# Redesigning a minibinder for a DUF4114 domain

The target was a DUF4114 domain-containing protein from Bacillaceae.

Target sequence: MGFGPDRSNPLMNNQVGKVIVPPGKRANFTFSADANWENAVCIYPEGSEALLIEKGNYRRSLSDFSTPENNTGINQSFIVSGWHKRGEPSGSLPWIQSALQERPNSGGHDLNFGFEDAGDGDYNDMHVTVDIVD

Starting binder: QSESMRERLRRAATALSALLSIAIYILQNGDDDDDERINEETVLRYLRRYLRRFRYYRRRSGSDDPSFRRIVARAAEALRRFRRKFRRRQ

Folding the sequences together gives this model.
């Protein structure tokens, strides 16, 4: 079980992306946002309520998250969730988990996660790409 | 249906492996990410908690898988690095 941004809301599992990093590999996560509303992405280890990486278009950065080489000899598993606030950016509005659309093999990336905050259904409000590299 | 100790051990190892990646990322990039929320005490608490769980399941499963030794060593190293960083900021 995980949490949304600022650890404010429990995660609901049905709209999350999953990233597996095999031994000897690393993952590069890139982020982009095309939304007026505040959007965020959280990344955490599968099977834990542990550390969150939080990215977003307001009050957070969209800088890359790059893992070190997986030198543990076993798979790593990360859960990716998208979140938004309805309306203008505001610290007081509640976080709402965004709907997910996966677009594998799109744009030359290994994984593509699109999140939608309530707009036109193009799933571009927050976008995460993942590449599994040496 | 019941979950074996070996299955619990593998899940704990997978979670601990991914926790290490996040912890190392924070150690390497925490000062450079203006909006990234970093709490060293929280990182230490989660690393200790999950390492304790992993050791418990490993002991009860009787596993001697070499990859599990590596995970313990890496977790101990990460804990030392976080403790040094926290002490330095006093």
């Amino acid at each position: 079980m995980g949490f949304g941004p600022d650890r404010s809301n429990p995660l609901m599992n049905n709209q999350v992306g999953k990233v597996i990093v095999p031994p000897g590999k690393r993952a590069n996560f890139t982020f982009s946002a095309d939304a007026n509303w505040e959007n965020a992405v959280c990344i955490y280890p599968e099977g834990s309520e542990a550390l969150l990486i939080e990215k977003g278009n307001y009050r957070r950065s969209l800088s890359d998250f790059s893992t070190p080489e997986n030198n543990t000899g076993i798979n790593q598993s990360f859960i990716v969730s998208g979140w938004h606030k309805r309306g203008e950016p505001s610290g007081s509005l509640p976080w709402i988990q965004s709907a997910l659309q996966e677009r594998p093999n799109s744009g030359g990336h290994d994984l593509n996660f699109g999140f939608e905050d309530a707009g036109d259904g193009d799933y571009n409000d927050m976008h995460v790409t993942v590449d599994i590299v040496d | 249906q019941s979950e074996s100790m070996r299955e619990r051990l593998r899940r704990a190892a997978t979670a601990l492996s991914a926790l290490l990646s996040i912890a190392i990322y924070i150690l390497q990039n925490g000062d450079d990410d203006d909006d990234e929320r970093i709490n060293e005490e929280t990182v230490l608490r989660y690393l200790r908690r999950y390492l304790r769980r992993f050791r418990y399941y490993r002991r009860r499963s009787g596993s001697d898988d070499p990859s599990f030794r590596r995970i313990v060593a890496r977790a101990a190293e990460a804990l030392r690095r976080f403790r040094r960083k926290f002490r330095r900021r006093q």

All structures and outcomes described here are computational predictions, and none has been checked in the laboratory.

## The helical binding surface

Round 1 tried Ser17Trp in the binder's first helix, where serine hydrogen-bonded to the target's Thr72 and Gln76 and rested against Ile74. The modelled interaction got much weaker. No reliable binding arrangement emerged, probably because tryptophan was too bulky to sit so close to this target loop.

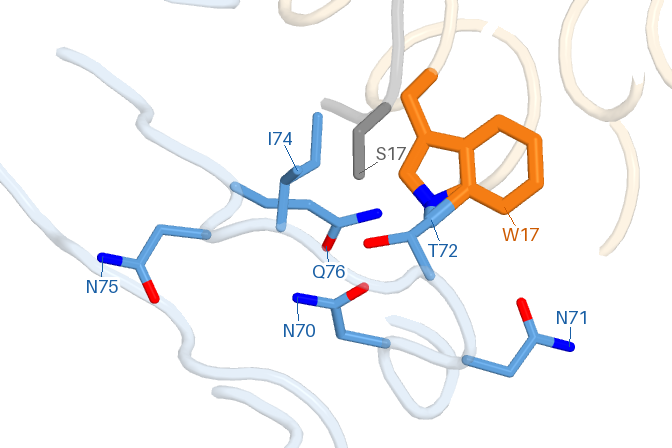
Ser17Trp near target Thr72, Ile74 and Gln76, with the old side chain gray, the new one orange and target residues blue. Here and below, any dashes link polar atoms that lie close in one sampled model; the discussion ignores those that don't recur across predictions.

In round 2, Tyr25Phe removed the hydroxyl from a binder tyrosine that lay against target Ile53 and Phe65 and hydrogen-bonded to Lys55 and the Asp64 backbone. This was expected to reduce affinity. Phenylalanine kept only the Phe65 contact, and contacts elsewhere disappeared too, suggesting that the hydroxyl helped seat the helix.

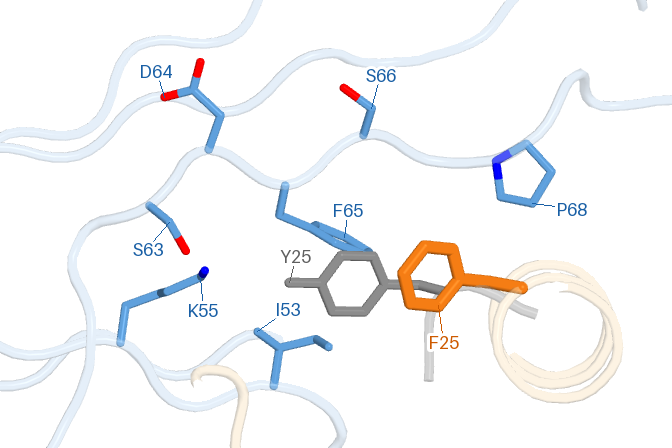
Tyr25Phe beside target Ile53, Lys55, Asp64 and Phe65.

Round 3 moved to the second helix with Val43Tyr, replacing a valine that touched the target's Leu51. The variant was inferior by the score. It could not be placed with confidence, perhaps because the aromatic ring crowded a spot suited to a compact hydrophobic group.

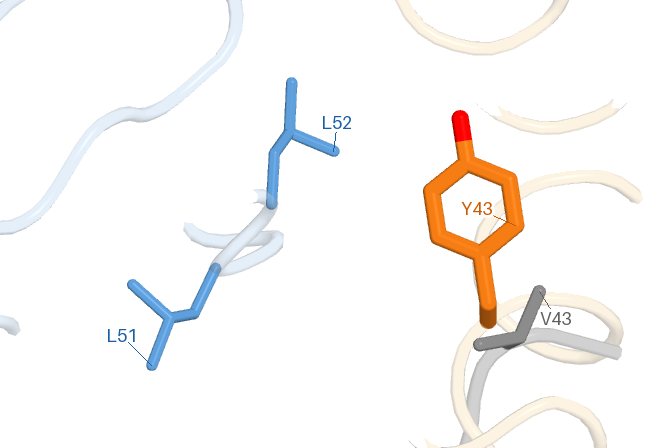
Val43Tyr with target Leu51 and Leu52.

In the third helix, the binder's Ile71 nestled against target Thr72 and Ile74. Round 4 tested Ile71Lys, and predicted affinity fell sharply. The binding geometry became uncertain, plausibly reflecting the cost of burying a charge against those residues.

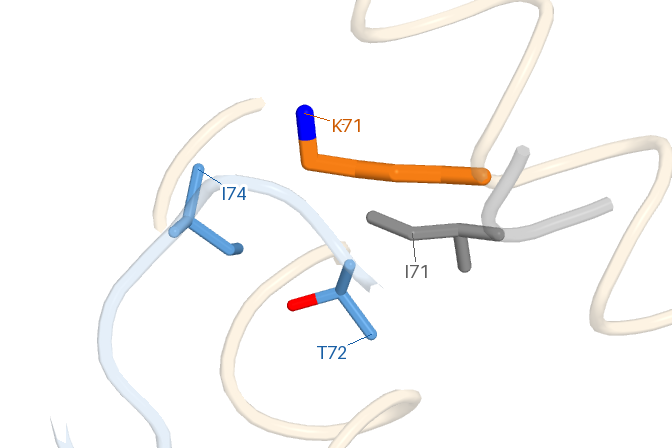
Ile71Lys facing target Thr72 and Ile74.

Round 5 paired Ala13Ile with Asp35Ala. The original alanine grazed target Ile74, while the aspartate, in a binder loop, just reached target Ser61. The modelled interaction weakened. No dependable complex emerged, and such faint starting contacts did not explain which replacement was responsible.

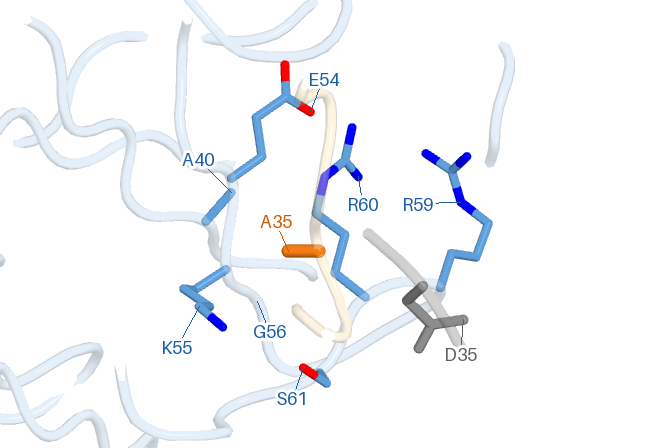
Asp35Ala near target Arg59, Arg60 and Ser61, with the variant overlaid on the earlier design's pose.

## The target loops around Ser48 and Thr72

Round 6 combined Ser17Ala with Tyr50Gln. Ser17 had its hydrogen bonds to target Thr72 and Gln76, while Tyr50 leaned on target Ser48 and hydrogen-bonded to the Glu49 backbone. The pair scored as inferior and left the binder's placement unresolved. Losing the serine hydroxyl was a possible cause, though this round could not separate the replacements.

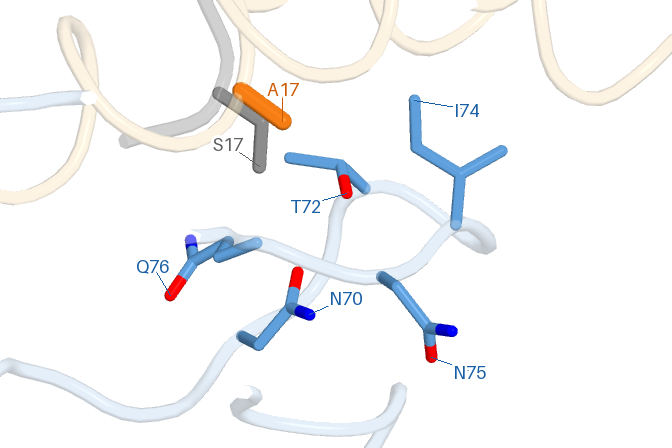
Ser17Ala near target Thr72, Ile74 and Gln76.

Round 7 changed that same tyrosine alone, with Tyr50Val, and the modelled interaction got weaker. Valine made no consistent target contact, although binder Phe68 now met target Ile74. A short, nonpolar side chain probably could neither reach the loop around Ser48 nor replace the hydrogen bond.

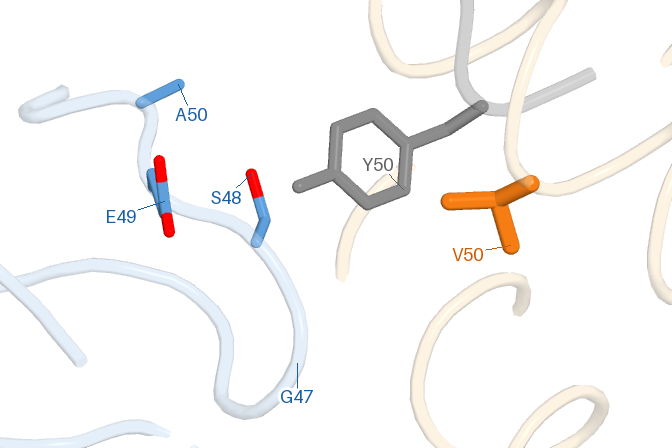
Tyr50Val opposite target Gly47, Ser48, Glu49 and Ala50.

Ala15Lys, in round 8, replaced an alanine that brushed the target's Pro45, Glu46 and Ser48. It was expected to reduce affinity greatly, and no convincing arrangement was found. Despite the nearby glutamate's opposite charge, there may have been too little room for lysine.

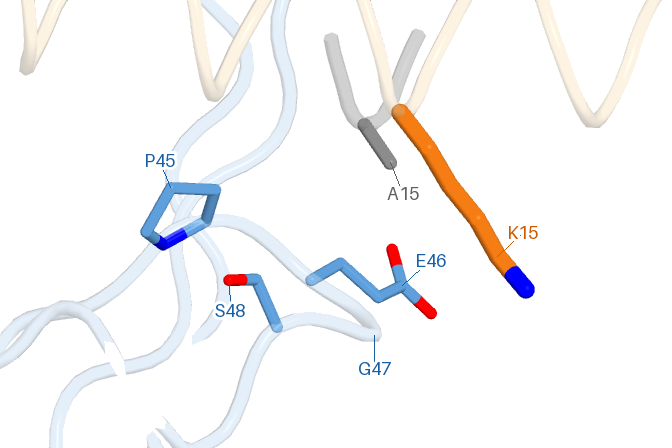
Ala15Lys beside target Pro45, Glu46 and Ser48.

Round 9 tried Ser17Glu at the serine bonded to target Thr72 and Gln76. The result was far inferior by the score, with no trustworthy binding geometry. Glutamate can accept hydrogen bonds, but its length and charge probably suited this close approach poorly.

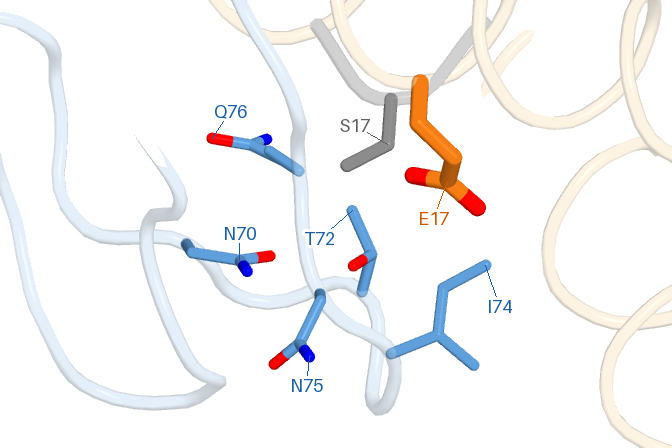
Ser17Glu with target Thr72, Ile74 and Gln76.

Round 10 introduced Ala23Tyr and Tyr46Gln. Ala23 had no consistent target partner, whereas Tyr46 lay across target Glu49 and Ala50. Predicted affinity dropped. Tyr23 found no partner either, Gln46 only skimmed target Ser48 and Ala50, and binder Tyr50 moved its hydrogen bond to the target's Gly47 backbone. The lost aromatic surface at position 46 was a plausible, though not isolated, cause.

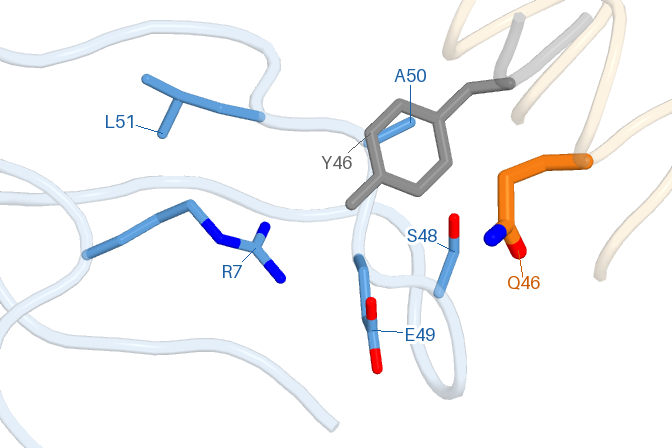
Tyr46Gln near target Ser48, Glu49 and Ala50.

## Around target Phe78 and the binder's loop

The starting binder was still the parent sequence for round 11, which tested Ser21Ala. This serine touched target Thr67, Pro68 and Phe78 and hydrogen-bonded to Gln76. The modelled interaction became much stronger, and the variant became the parent sequence.

Alanine stayed against Thr67 and Phe78. Elsewhere, binder Ala18 gained contact with target Gln76, binder Ser67 reached target Ile74, and binder Arg37 hydrogen-bonded to the target's Arg59 backbone. A methyl group probably suited the nonpolar surroundings, since stripping water from a hydroxyl can cost more than its hydrogen bond repays. Alanine also favors helices.

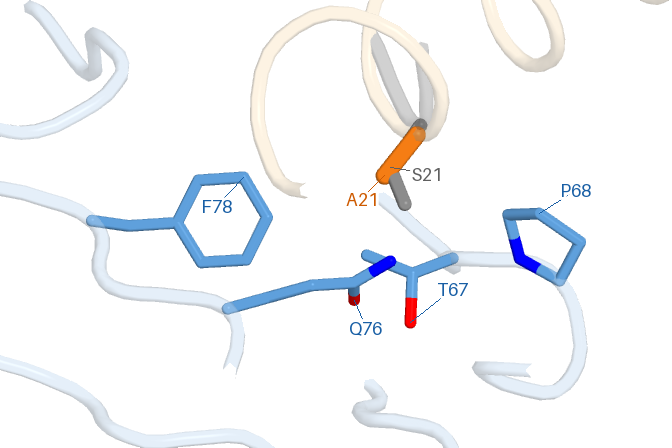
Ser21Ala among target Thr67, Pro68, Gln76 and Phe78.

Round 12 added Ser17Asp and Ala23Phe. In this parent, the Ser17 side chain hydrogen-bonded to target Thr72 and the Ile74 backbone, while Ala23 lightly touched target Leu51. A large reduction in affinity was expected, and the complex could not be modelled reliably. Aspartate's charge was a likely culprit, echoing glutamate, although the phenylalanine may have contributed.

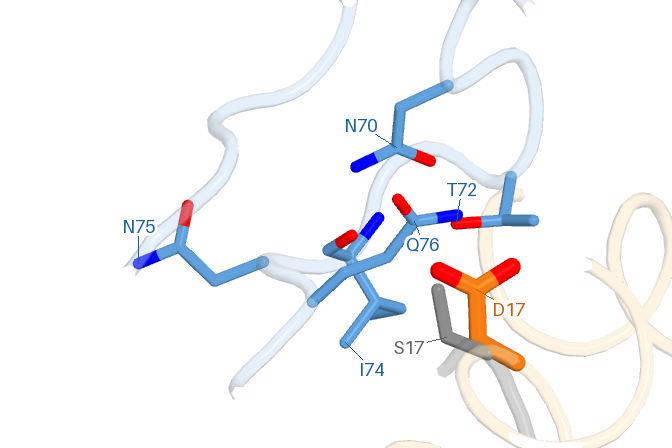
Ser17Asp near target Thr72, Ile74 and Gln76, with the variant overlaid on the earlier design's pose.

Round 13 tried Glu36Thr at a binder loop position with no regular target contact. The score was essentially unchanged, so the parent sequence stayed. Threonine met target Lys55, and binder Leu19 and Ile22 reached target Leu52, but first-helix contacts with target Leu51, Gln76 and Phe78 were lost. The gains and losses may have cancelled out.

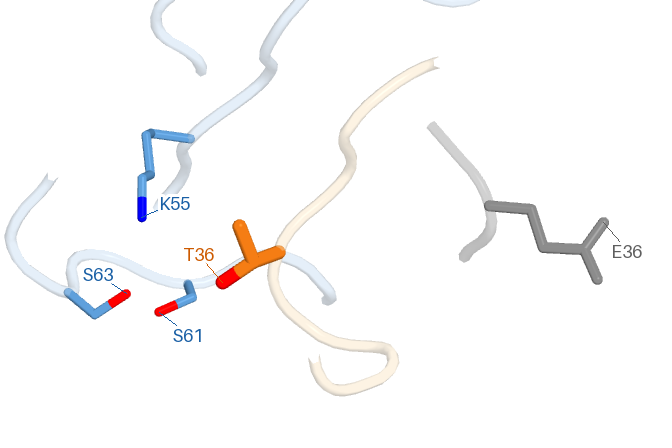
Glu36Thr near target Lys55, Ser61 and Ser63, with the old binder overlaid on the new pose.

Round 14 combined Ala18Ser and Arg74Leu. Ala18 sat against target Pro45, Gln76 and Phe78, and Arg74 touched and hydrogen-bonded to target Asn71. Together the replacements were expected to enhance affinity, and both entered the parent sequence.

Ser18 kept the Pro45 and Gln76 contacts and hydrogen-bonded to the target's Ser77 backbone, while Leu74 rested on target Asn71 and Thr72. Binder Tyr50 and Arg70 gained hydrogen bonds to the target backbone at Gly47 and Asn71, respectively, although binder Leu19 and Ile22 lost some packing. The serine's new bond, the leucine's nonpolar surface or both could have helped.

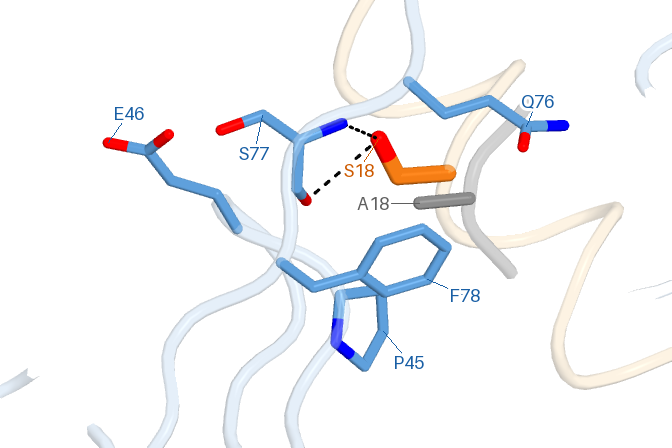
Ala18Ser beside target Pro45, Gln76, Ser77 and Phe78.

## The rim of the interface

Round 15 revisited Glu36Thr in the updated parent, where the glutamate still lacked a regular target partner. Predicted affinity held level, and the replacement was left out. This time threonine touched target Ile53, suggesting a loop that could shift between contacts of little net value.

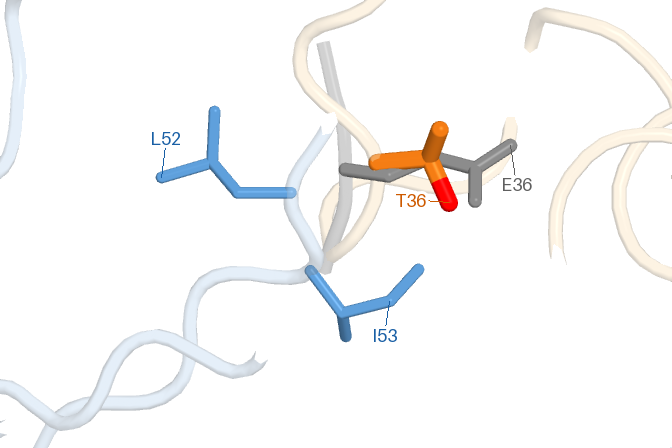
Glu36Thr with target Leu52 and Ile53.

Thr14Val, in round 16, altered a threonine in glancing contact with target Ile74, Asn75 and Ser77. The modelled interaction stayed about as strong, and threonine was retained. The similarly shaped valine grazed the same residues, so the hydroxyl apparently contributed little.

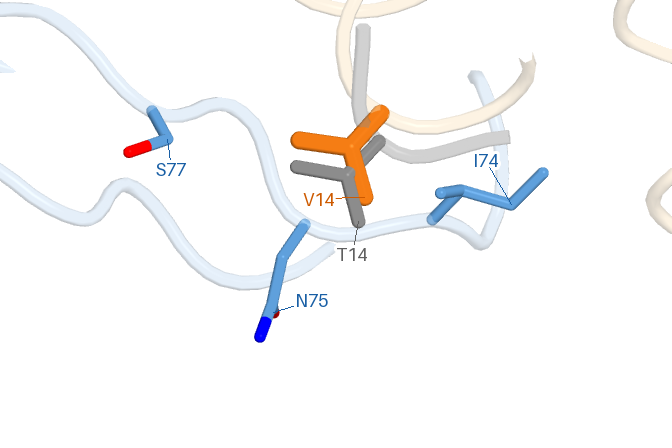
Thr14Val near target Ile74, Asn75 and Ser77.

Round 17 tested Leu20Tyr, where leucine only just reached target Thr72. The variant scored about the same and was not adopted. Tyrosine made fuller contact with Thr72, and binder Ser18 touched target Phe78, but this extra packing seemed to add little.

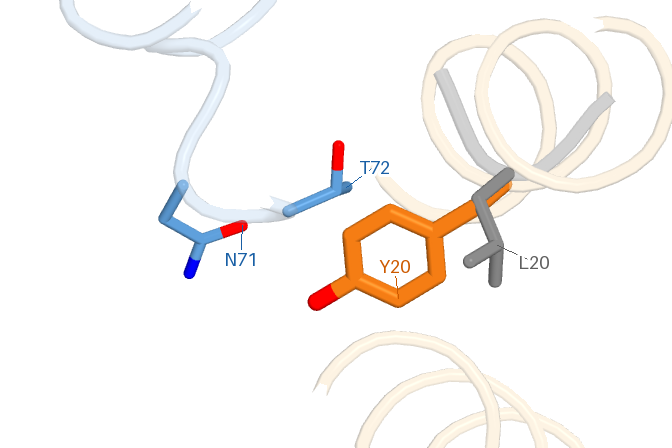
Leu20Tyr opposite target Asn71 and Thr72.

Round 18 replaced the same lightly engaged leucine through Leu20Gln. No real change in affinity was expected, and leucine stayed. Glutamine brushed target Thr72 and Gln76 while other contacts reshuffled. Tolerance of aliphatic, aromatic and polar side chains suggested that position 20 was largely exposed.

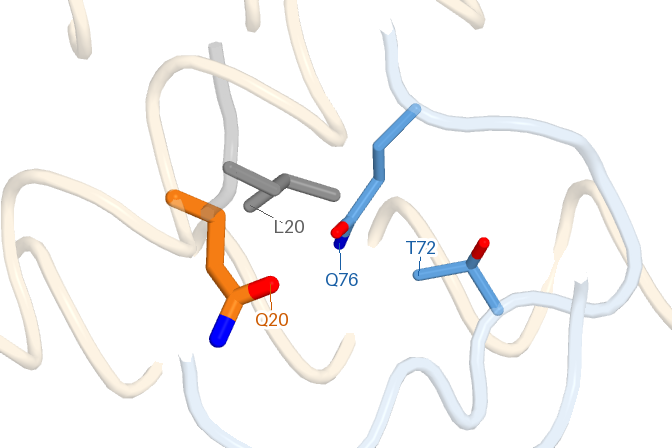
Leu20Gln beside target Thr72 and Gln76.

Round 19 tried Tyr50Gln alone. In this parent, the tyrosine lay against target Gly47 and hydrogen-bonded to its backbone. The variant was superior by the score and was kept. Glutamine preserved the backbone bond and also hydrogen-bonded to target Ser48, probably offering the reach and polarity that valine lacked. This pointed toward Ser17Ala as the problem in round 6, although the parent sequences differed.

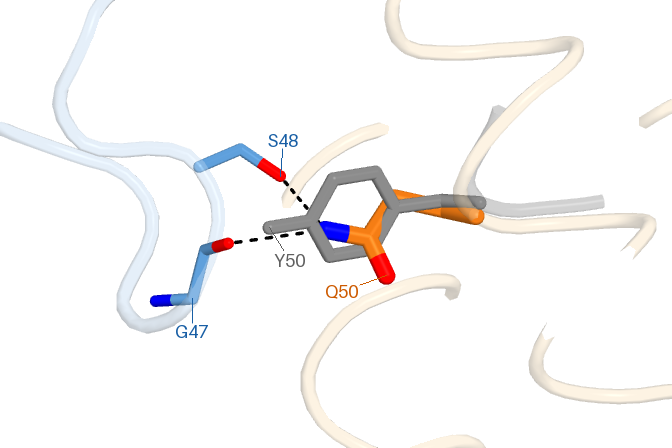
Tyr50Gln with target Gly47 and Ser48.

## The interface as a whole

The best design carried Ala18Ser, Ser21Ala, Tyr50Gln and Arg74Leu. Its modelled interaction was much stronger than the starting binder's, and its interface was predicted with confidence.

Final binder: QSESMRERLRRAATALSSLLAIAIYILQNGDDDDDERINEETVLRYLRRQLRRFRYYRRRSGSDDPSFRRIVALAAEALRRFRRKFRRRQ

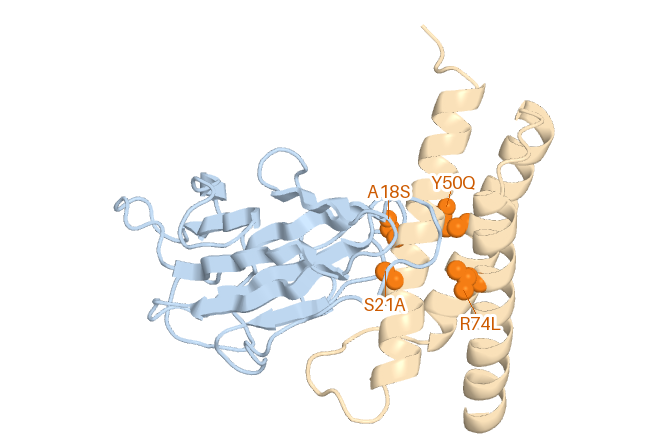
The whole final complex, with the target pale blue, the binder pale orange and side chains that differ from the start as orange spheres.

The predictions favored small side chains where the binder's first helix approached the target most closely. Serine at position 17 supplied hydrogen bonds to the target's Thr72 loop, while alanine at 21, the clearest single gain, joined binder Ile22 against target Phe78. Serine at 18 and leucine at 74 were favored as a pair.

Around that core, the models preferred hydrophobic binder residues at Val43, against target Leu51, and Ile71, against target Thr72 and Ile74. They also favored tyrosine at 25, probably tyrosine at 46, and glutamine at 50 for hydrogen bonding to target Gly47 and Ser48. Binder positions 14, 20 and 36 tolerated the alternatives tried.

By these predictions, the things to avoid in a binder were bulk or negative charge at 17, lysine at 15 or 71, a large ring at 43, loss of the hydroxyl at 25, and a short nonpolar side chain at 50.